# What Makes a Binder Better? Problems on an Rhs Element Protein

The target is an Rhs element protein from Enterobacteriaceae, possibly a single domain of it. Every structure and every binding outcome here is a computer estimate from modelled interfaces; nothing has been measured.

Target: MNEAKEKDLGTYKKSTLKTEKITRGLFSNDEITLIYFSEYSKRIVQEVFVFNVEDKKVKLKGYRYDSIN

Starting design: ENLRLIRALQRLPEVFIHLRADFINRYFGRSGDDGRIPRIRFEFDENGEVKISTDGLDPEAQAALVAIAEQLQAAAERIAEQQ

This is the structural model for those sequences.
């Protein structure tokens, strides 16, 4: 592993699920939101996965990655 | 049902972490110390096409992120079908 390439984040440690949210649609698909804190040796980042669910089918709606610090 | 699906989908961060780390190391190198950390954001429209809203990506990086997004979508669909 190239240490210079990991200068801004460092080495991955773990991800912890912080929030799981289900939003029910009246006339639309249900939505699942999962929010993680992913810890690296130099930074902690927040990752958000948003899914649409229809009849047992899941589609990724969006993804977001932001540094917390 | 949704609890099973949520539990299954929790494996996605582990899959995506390696792809994301490679992407960040390759395309968001050390560009000075302006303190800016890359913010990655993408969405899929109703046609299933990915839209990248991450600023500052050159065309090669944008194409790589599109490929990652599509891999993540496919992984999520496989996980859901197994439930």

The starting design is an 83-residue minibinder. In the model, its first helix lies across the target's strands: binder Leu5, Ile6, Leu9, Leu12 and Phe16 meet a greasy surface that includes target Ile22, Ile32, Phe51 and Val58. Binder Arg20, further along, faces target Glu47. A short binder strand (Ile40, Phe42, Phe44) pairs backbone to backbone with target Tyr65, Tyr63 and Lys61, and a second helix adds Leu72, Gln73, Ala76 and Ala80.

In each problem, the replacements are made together on the parent, the best design so far. Guess the outcome before reading the solution.

## Leucine at 6 and 10, lysine at 13, isoleucine at 44

Problem: Helix 1 receives leucine in place of Ile6, leucine in place of Gln10 and lysine in place of Pro13; the strand receives isoleucine in place of Phe44. Does the parent improve?

Solution: The design is predicted to be strongly deleterious, so the parent stays. In the parent, Ile6 touches target Glu20, Ile22 and Ile32, Gln10 sits on target Leu17, Pro13 meets target Tyr36 and Phe49, and Phe44 covers target Leu60. The model no longer places the binder reliably, so the new contacts can't be read. Lysine's charge beside two aromatic rings may contribute, but no single replacement can be blamed.

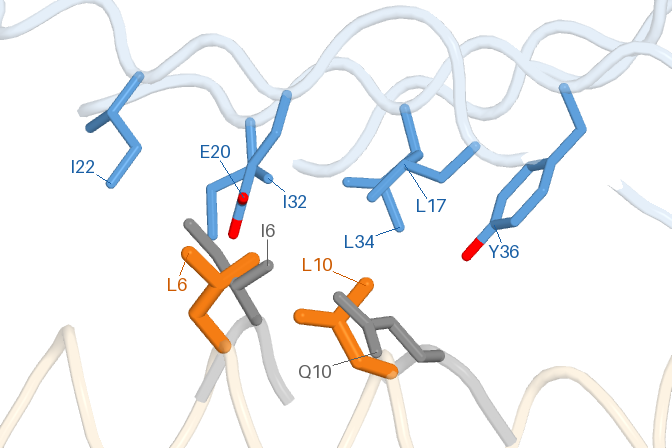
Binder Ile6 and Gln10 replaced by leucine, near target Leu17, Glu20, Ile22, Ile32, Leu34 and Tyr36; old side chains are gray, new ones orange and target residues blue. Dashes in these pictures mark polar contacts in a single prediction; the text goes by what most predictions agree on, which may be fewer bonds.

## Lysine at 20, methionine at 37

Problem: Helix 1 takes lysine in place of Arg20, and the loop before the strand takes methionine in place of Ile37. What happens?

Solution: This design ranks far lower, and the parent stays. Arg20 forms a salt bridge with target Glu47, hydrogen-bonds to target Tyr40 and lies on target Tyr65; Ile37 touches target Asp8, Arg43, Tyr65 and Ser67. The variant has no dependable modelled placement. Lysine keeps the positive charge, so charge alone doesn't explain the fall, and the two replacements aren't separated.

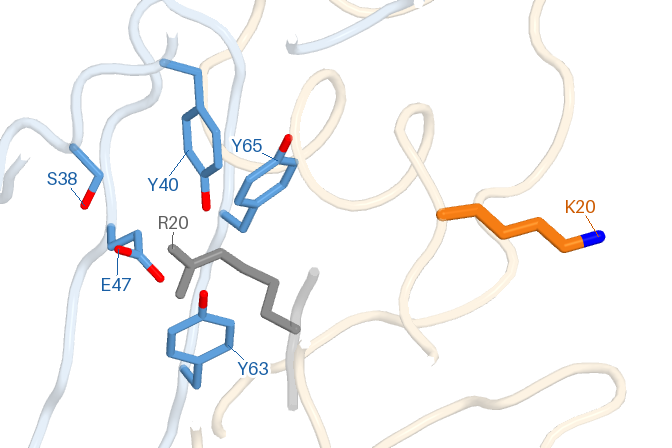
Lysine in place of binder Arg20, laid onto the earlier design's pose, near target Ser38, Tyr40, Glu47, Tyr63 and Tyr65.

## Methionine at 17, arginine at 29, aspartate at 37, valine at 44

Problem: The replacements are methionine for Ile17 in helix 1, arginine for Gly29 and aspartate for Ile37 in loops, and valine for Phe44 in the strand. Better or worse?

Solution: Predicted to be neutral, the design leaves the parent in place. Met17 still touches target Tyr12, Arg29 finds no lasting partner, and Val44 keeps both target Leu60 and the backbone pairing with Lys61. Asp37 retains only target Ser67, which fits a smaller, polar side chain. Why that loss costs so little isn't clear from the contacts.

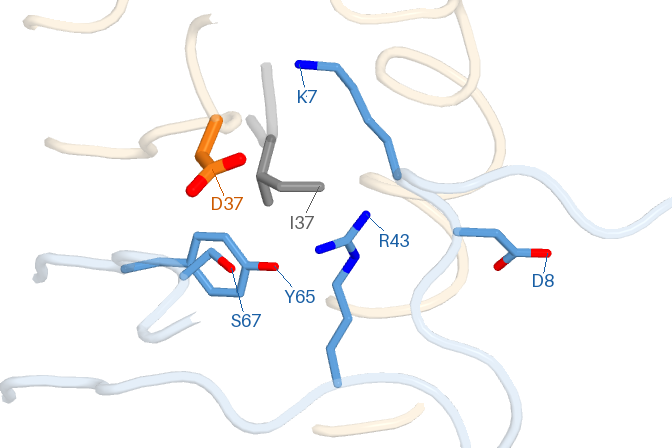
Aspartate in place of binder Ile37, near target Lys7, Asp8, Arg43, Tyr65 and Ser67.

## Phenylalanine at 12, glutamate at 15, leucine at 20 and 79

Problem: Helix 1 gains phenylalanine in place of Leu12, glutamate in place of Val15 and leucine in place of Arg20, while helix 2 gains leucine in place of Ile79. Does this help?

Solution: It is predicted to bind more weakly, and the parent stays. Phe12 adds target Phe49 to the existing contact with Phe51. Leu20 gives up target Glu47 and Tyr40 and rests on target Tyr63. Positions 15 and 79 have no steady contact before or after. The whole binder also shifts, and Leu5 and Ile6 lose some of their packing, so the blame can't be assigned.

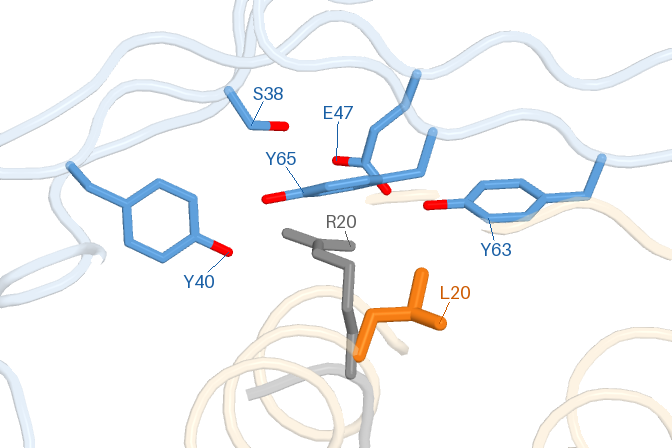
Leucine in place of binder Arg20, near target Ser38, Tyr40, Glu47, Tyr63 and Tyr65.

## Serine at 2, arginine at 25, glutamate at 30, glycine at 80

Problem: Serine replaces Asn2 in the leading loop, arginine replaces Asn25 at the end of helix 1, glutamate replaces Arg30 in the next loop, and glycine replaces Ala80 in helix 2. What is the effect?

Solution: The design ranks about level with the parent, which is kept. Ser2 loses target Ile22, Arg25 has only a slight touch on target Lys5, Glu30 loses faint contacts with target Lys5, Lys7 and Asp8, and Gly80 grazes target Val58 where alanine packed. These contacts look peripheral, which would fit the small effect.

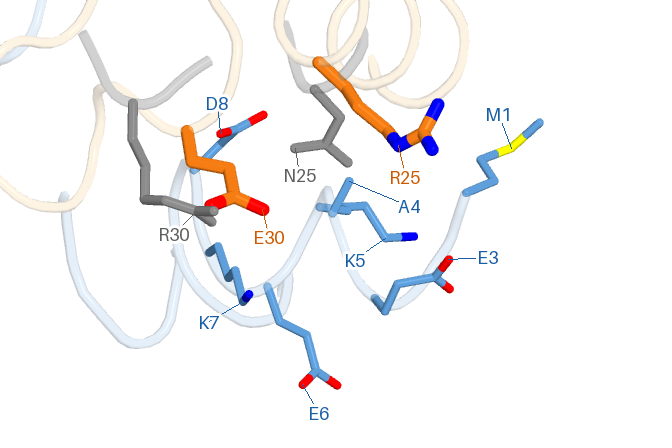
Arginine in place of binder Asn25 and glutamate in place of binder Arg30, near target Met1, Glu3, Ala4, Lys5, Glu6, Lys7 and Asp8.

## Leucine at 2, histidine at 39

Problem: Leucine goes in place of Asn2, and histidine in place of Arg39 in the loop just before the strand. Which way does the ranking move?

Solution: Hardly at all: the design is predicted to be neutral, and the parent stays. Leu2 leaves target Ile22 for target Arg24. His39 loses the salt bridge to target Asp66 and only grazes it. Arginine's full charge suits that aspartate better, yet the prediction shows little cost.

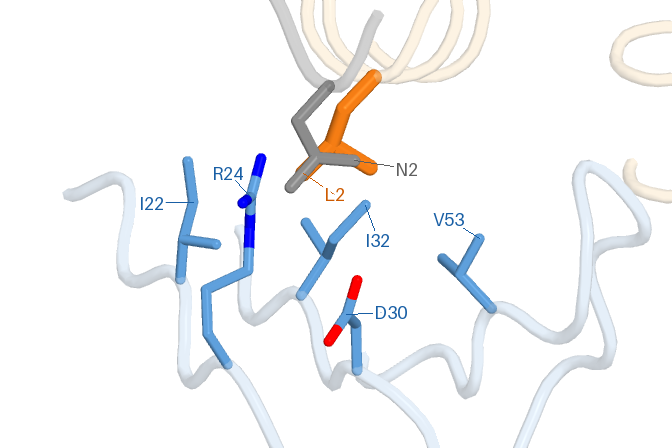
Leucine in place of binder Asn2, near target Ile22, Arg24, Asp30, Ile32 and Val53.

## Tyrosine at 9, 24 and 28, glutamate at 73

Problem: Tyrosine replaces Leu9 and Ile24 in helix 1 and Phe28 in the loop; glutamate replaces Gln73 in helix 2. Can the site take them?

Solution: The design is predicted to be strongly deleterious, and the parent stays. Leu9 normally sits on target Phe51 and Val58, Ile24 on target Leu9 and Tyr65, and the Gln73 side chain hydrogen-bonds to the backbone of target Leu60. Phe28 contributes little. With no reliable placement to inspect, one guess is that bulky, polar-tipped tyrosine fits poorly at position 9.

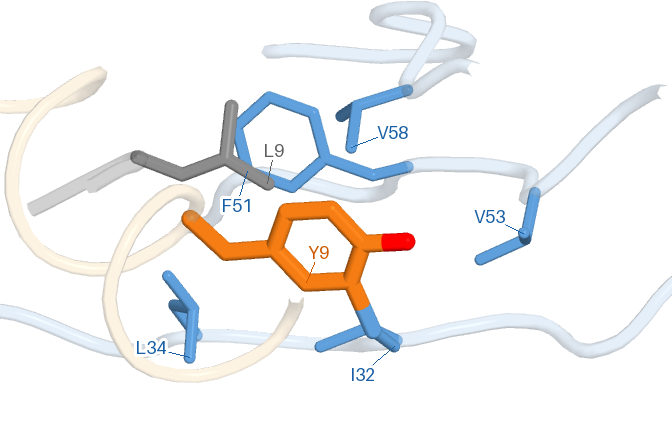
Tyrosine in place of binder Leu9, near target Ile32, Leu34, Phe51, Val53 and Val58.

## Methionine at 5, valine at 40, isoleucine at 69, glutamine at 72

Problem: Methionine replaces Leu5 in helix 1, valine replaces Ile40 in the strand, and isoleucine and glutamine replace Ala69 and Leu72 in helix 2. Is the parent beaten?

Solution: No, this design ranks far lower. In the parent, Leu5 covers target Ile32, Val53 and Val58, Ile40 meets target Tyr63 and Tyr65, and Leu72 meets target Phe49 and Leu60; Ala69 is marginal. The modelled placement is too uncertain to give new contacts. Polar glutamine in a greasy spot is a plausible contributor, though not an isolated one.

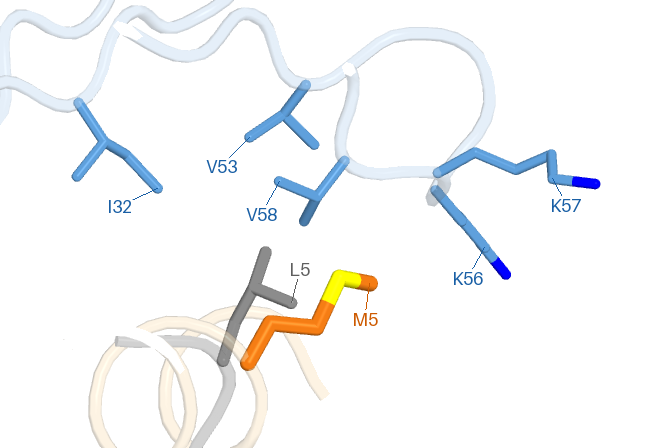
Methionine in place of binder Leu5, near target Ile32, Val53, Lys56, Lys57 and Val58.

## Glutamate at 20, leucine at 40

Problem: Glutamate stands in place of Arg20 and leucine in place of Ile40. What does the model say?

Solution: Strongly deleterious, by prediction, so the parent is retained. Arg20 pairs with target Glu47, while Ile40 packs on target Tyr63 and Tyr65. No trustworthy placement remains, but glutamate would bring a negative charge towards Glu47, a likely source of repulsion. The pair was not split, so leucine's share is unknown.

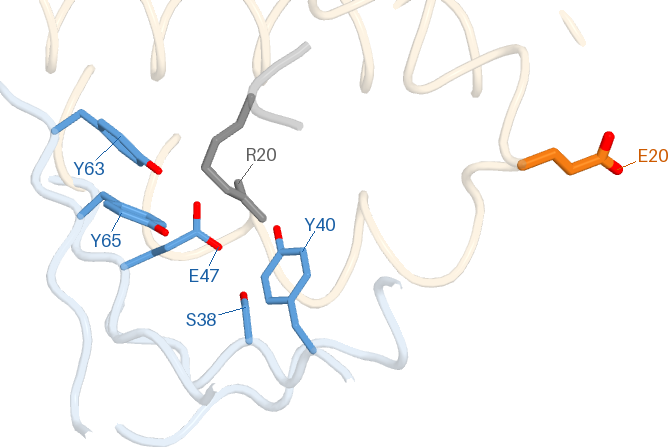
Glutamate in place of binder Arg20, laid onto the earlier design's pose, near target Ser38, Tyr40, Glu47, Tyr63 and Tyr65.

## Alanine at 13, proline at 29 and 37, leucine at 40

Problem: Alanine replaces Pro13 in helix 1, proline replaces Gly29 and Ile37 in loops, and leucine replaces Ile40 in the strand. Does the set pay off?

Solution: It is predicted to bind more tightly and becomes the new parent. Ala13 keeps target Tyr36 and Phe49, Pro29 gains only faint touches, and Pro37 sits on target Leu9, Arg43 and Ser67. Leu40 keeps its backbone pairing and Tyr65 but loses Tyr63. Elsewhere, binder Arg7 gains a salt bridge with target Glu20. Proline's restricted backbone may suit the loop at 37, but the four replacements share the credit.

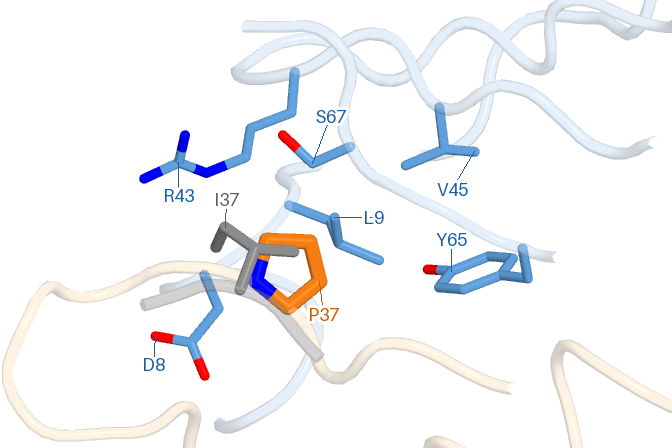
Proline in place of binder Ile37, near target Asp8, Leu9, Arg43, Val45, Tyr65 and Ser67.

## Glycine at 29 and 80, leucine at 31, glutamate at 36

Problem: On the new parent, glycine replaces Pro29 and Ala80, leucine replaces Ser31, and glutamate replaces Arg36. What changes?

Solution: Little; the design is predicted to be neutral and isn't carried forward. Leu31 loses the hydrogen bonds Ser31 makes to target Asp8. Glu36 removes a positive charge close to target Arg43 but gains no contact. Gly29 loses faint touches, and Gly80 only grazes target Lys56 and Val58. Relief from like charges may offset the lost bonds.

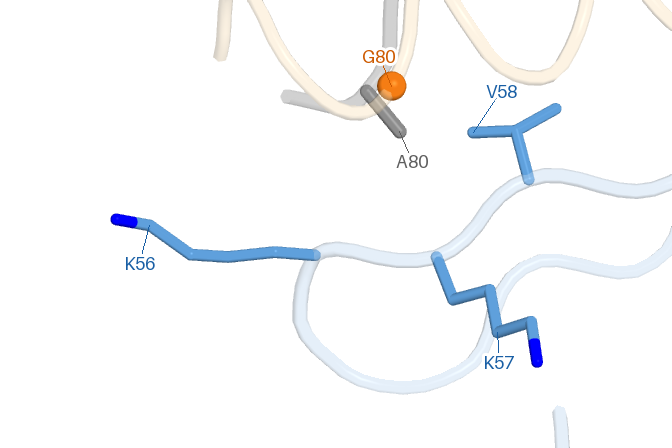
Glycine in place of binder Ala80, near target Lys56, Lys57 and Val58.

## Phenylalanine at 5, leucine at 29

Problem: Phenylalanine replaces Leu5 in helix 1 and leucine replaces Pro29 in the loop. Is more greasy bulk useful?

Solution: The design ranks lower, and the parent stays. Phe5 keeps target Val58 but loses Val53, while Leu29 still makes only faint contacts. The Arg7 salt bridge and the Gln10 hydrogen bond, both to target Glu20, disappear. The larger ring may disturb this part of the helix, though position 29 changed too.

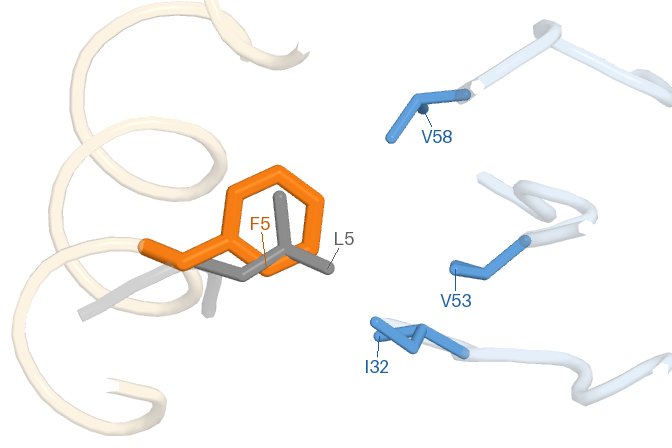
Phenylalanine in place of binder Leu5, near target Ile32, Val53 and Val58.

## Isoleucine at 9, tyrosine at 40, serine at 41, aspartate at 77

Problem: Isoleucine replaces Leu9, tyrosine replaces Leu40, serine replaces Arg41 and aspartate replaces Glu77 in helix 2. Are these gentle swaps tolerated?

Solution: The prediction is deleterious, so the parent stays. Ile9 still meets target Phe51 and Val58, and Tyr40 keeps both its pairing and its packing with Tyr65. Ser41 still touches target Arg64 without the nearby like charge, and Asp77 loses a faint touch on target Lys59. The direct contacts don't explain the drop; losses elsewhere include the Arg7 salt bridge to target Glu20.

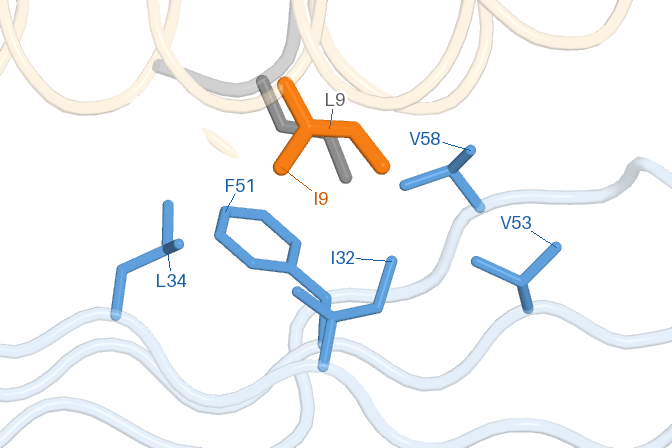
Isoleucine in place of binder Leu9, near target Ile32, Leu34, Phe51, Val53 and Val58.

## Leucine at 20

Problem: Leucine goes in place of Arg20, this time alone. Does losing the charge hurt?

Solution: The design is predicted to be beneficial and becomes the parent. Arg20 gives up its salt bridge with target Glu47, its hydrogen bond to Tyr40 and its packing on Tyr65; Leu20 keeps target Tyr63. Nearby, binder Ala21 now touches target Tyr40 and Ile24 touches target Asp8. An uncharged, greasy side chain may suit this aromatic patch better, and here the effect belongs to one replacement.

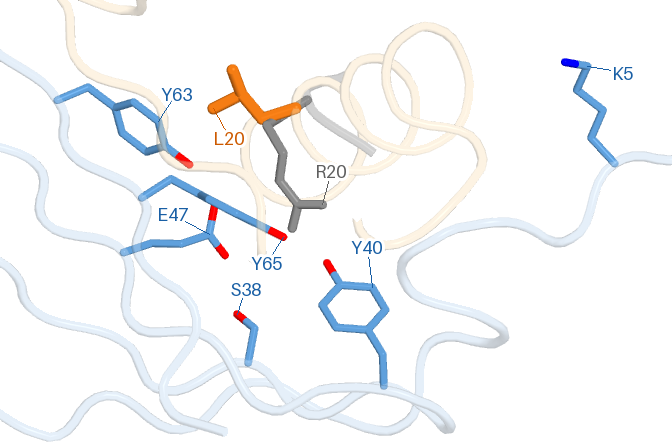
Leucine in place of binder Arg20, near target Lys5, Ser38, Tyr40, Glu47, Tyr63 and Tyr65.

## Leucine at 21

Problem: Leucine now replaces Ala21, the next residue along helix 1. Does more bulk help here as well?

Solution: It is predicted to bind more weakly, and the parent stays. Leu21 still touches target Tyr40, but binder Ile24 loses target Leu9 and Asp8, and Asn25 loses its side-chain hydrogen bond to the backbone of Asp8. The larger side chain probably crowds the end of the helix.

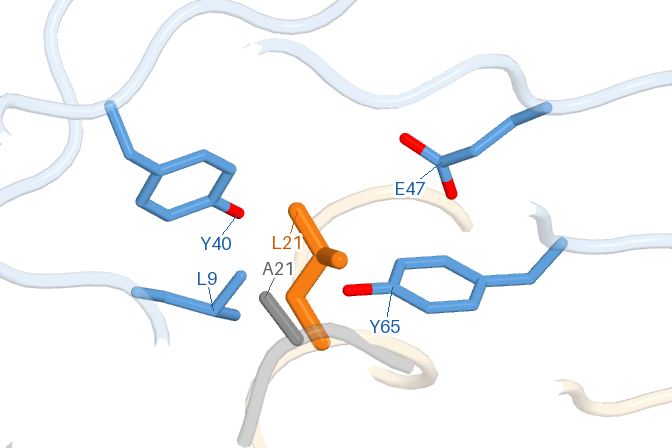
Leucine in place of binder Ala21, near target Leu9, Tyr40, Glu47 and Tyr65.

## Proline at 1, arginine at 81

Problem: Proline replaces Glu1 at the start of the chain, and arginine replaces Glu81 near the end of helix 2. Do the chain's ends matter?

Solution: The design ranks higher and becomes the parent. Glu1 has no steady contact, whereas Pro1 packs on target Ile22, Asp30 and Ile32. Arg81 touches nothing steadily, nor did Glu81. Apolar proline suits the two isoleucines, a likely but unisolated reason for the gain.

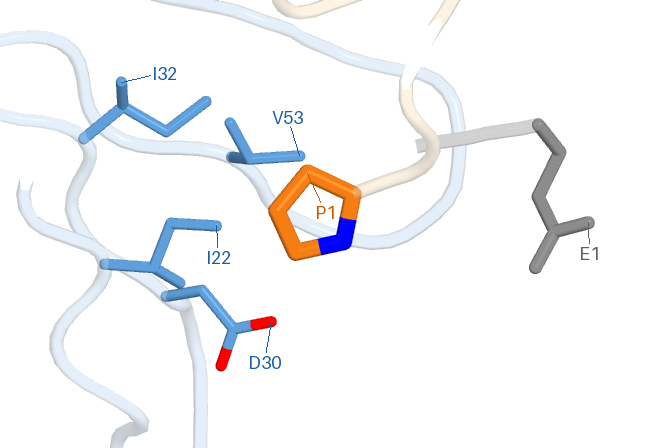
Proline in place of binder Glu1, with the old binder laid onto the new pose, near target Ile22, Asp30, Ile32 and Val53.

## The best design

This last parent is the overall best, and it is predicted to rank far above the starting design. It carries Pro1, Ala13, Leu20, Pro29, Pro37, Leu40 and Arg81.

Final design: PNLRLIRALQRLAEVFIHLLADFINRYFPRSGDDGRPPRLRFEFDENGEVKISTDGLDPEAQAALVAIAEQLQAAAERIARQQ

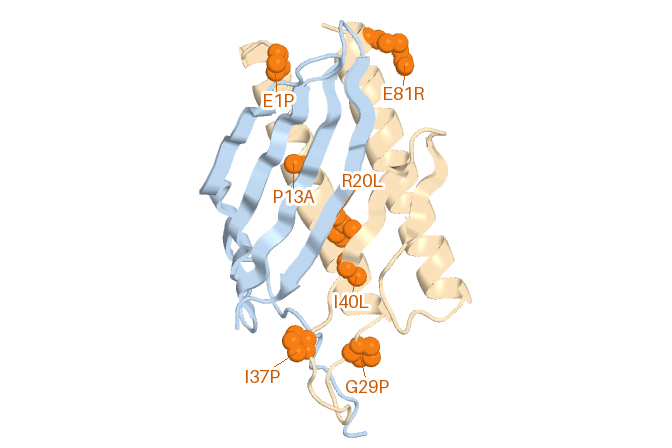
The whole final complex, with the target pale blue, the binder pale orange and the side chains that differ from the start shown as orange spheres.

## What this target wants from a binder

The predictions favor a greasy first helix. Positions 5, 6 and 9 face target Ile22, Phe51, Val53 and Val58, and suit medium-sized apolar side chains: every design that changed one of them ranks lower, though always alongside other replacements. Position 13 works with small alanine; lysine there appears only in a failed group.

Position 20 gives the clearest lesson. Leucine alone is predicted to help, despite losing a salt bridge, while lysine and glutamate appear only in designs that fall sharply. Next to it, position 21 favors small alanine over leucine.

The strand at 40, 42 and 44 pairs with the target's backbone. Leucine at 40 belongs to the best design, but it also appears in a poor one, so its own value is unsettled. At 44, valine is tolerated within a neutral group. In helix 2, Leu72 covers target Phe49 and Leu60, and polar glutamine there is best avoided, with the doubt that it was tested only in company.

At the edges, proline at 1 and 37 accompanies gains, while positions 2, 25, 30 and 39 tolerate change at little predicted cost. Above all, the predictions favor fit against the greasy and aromatic surface over simply adding bulk or charge.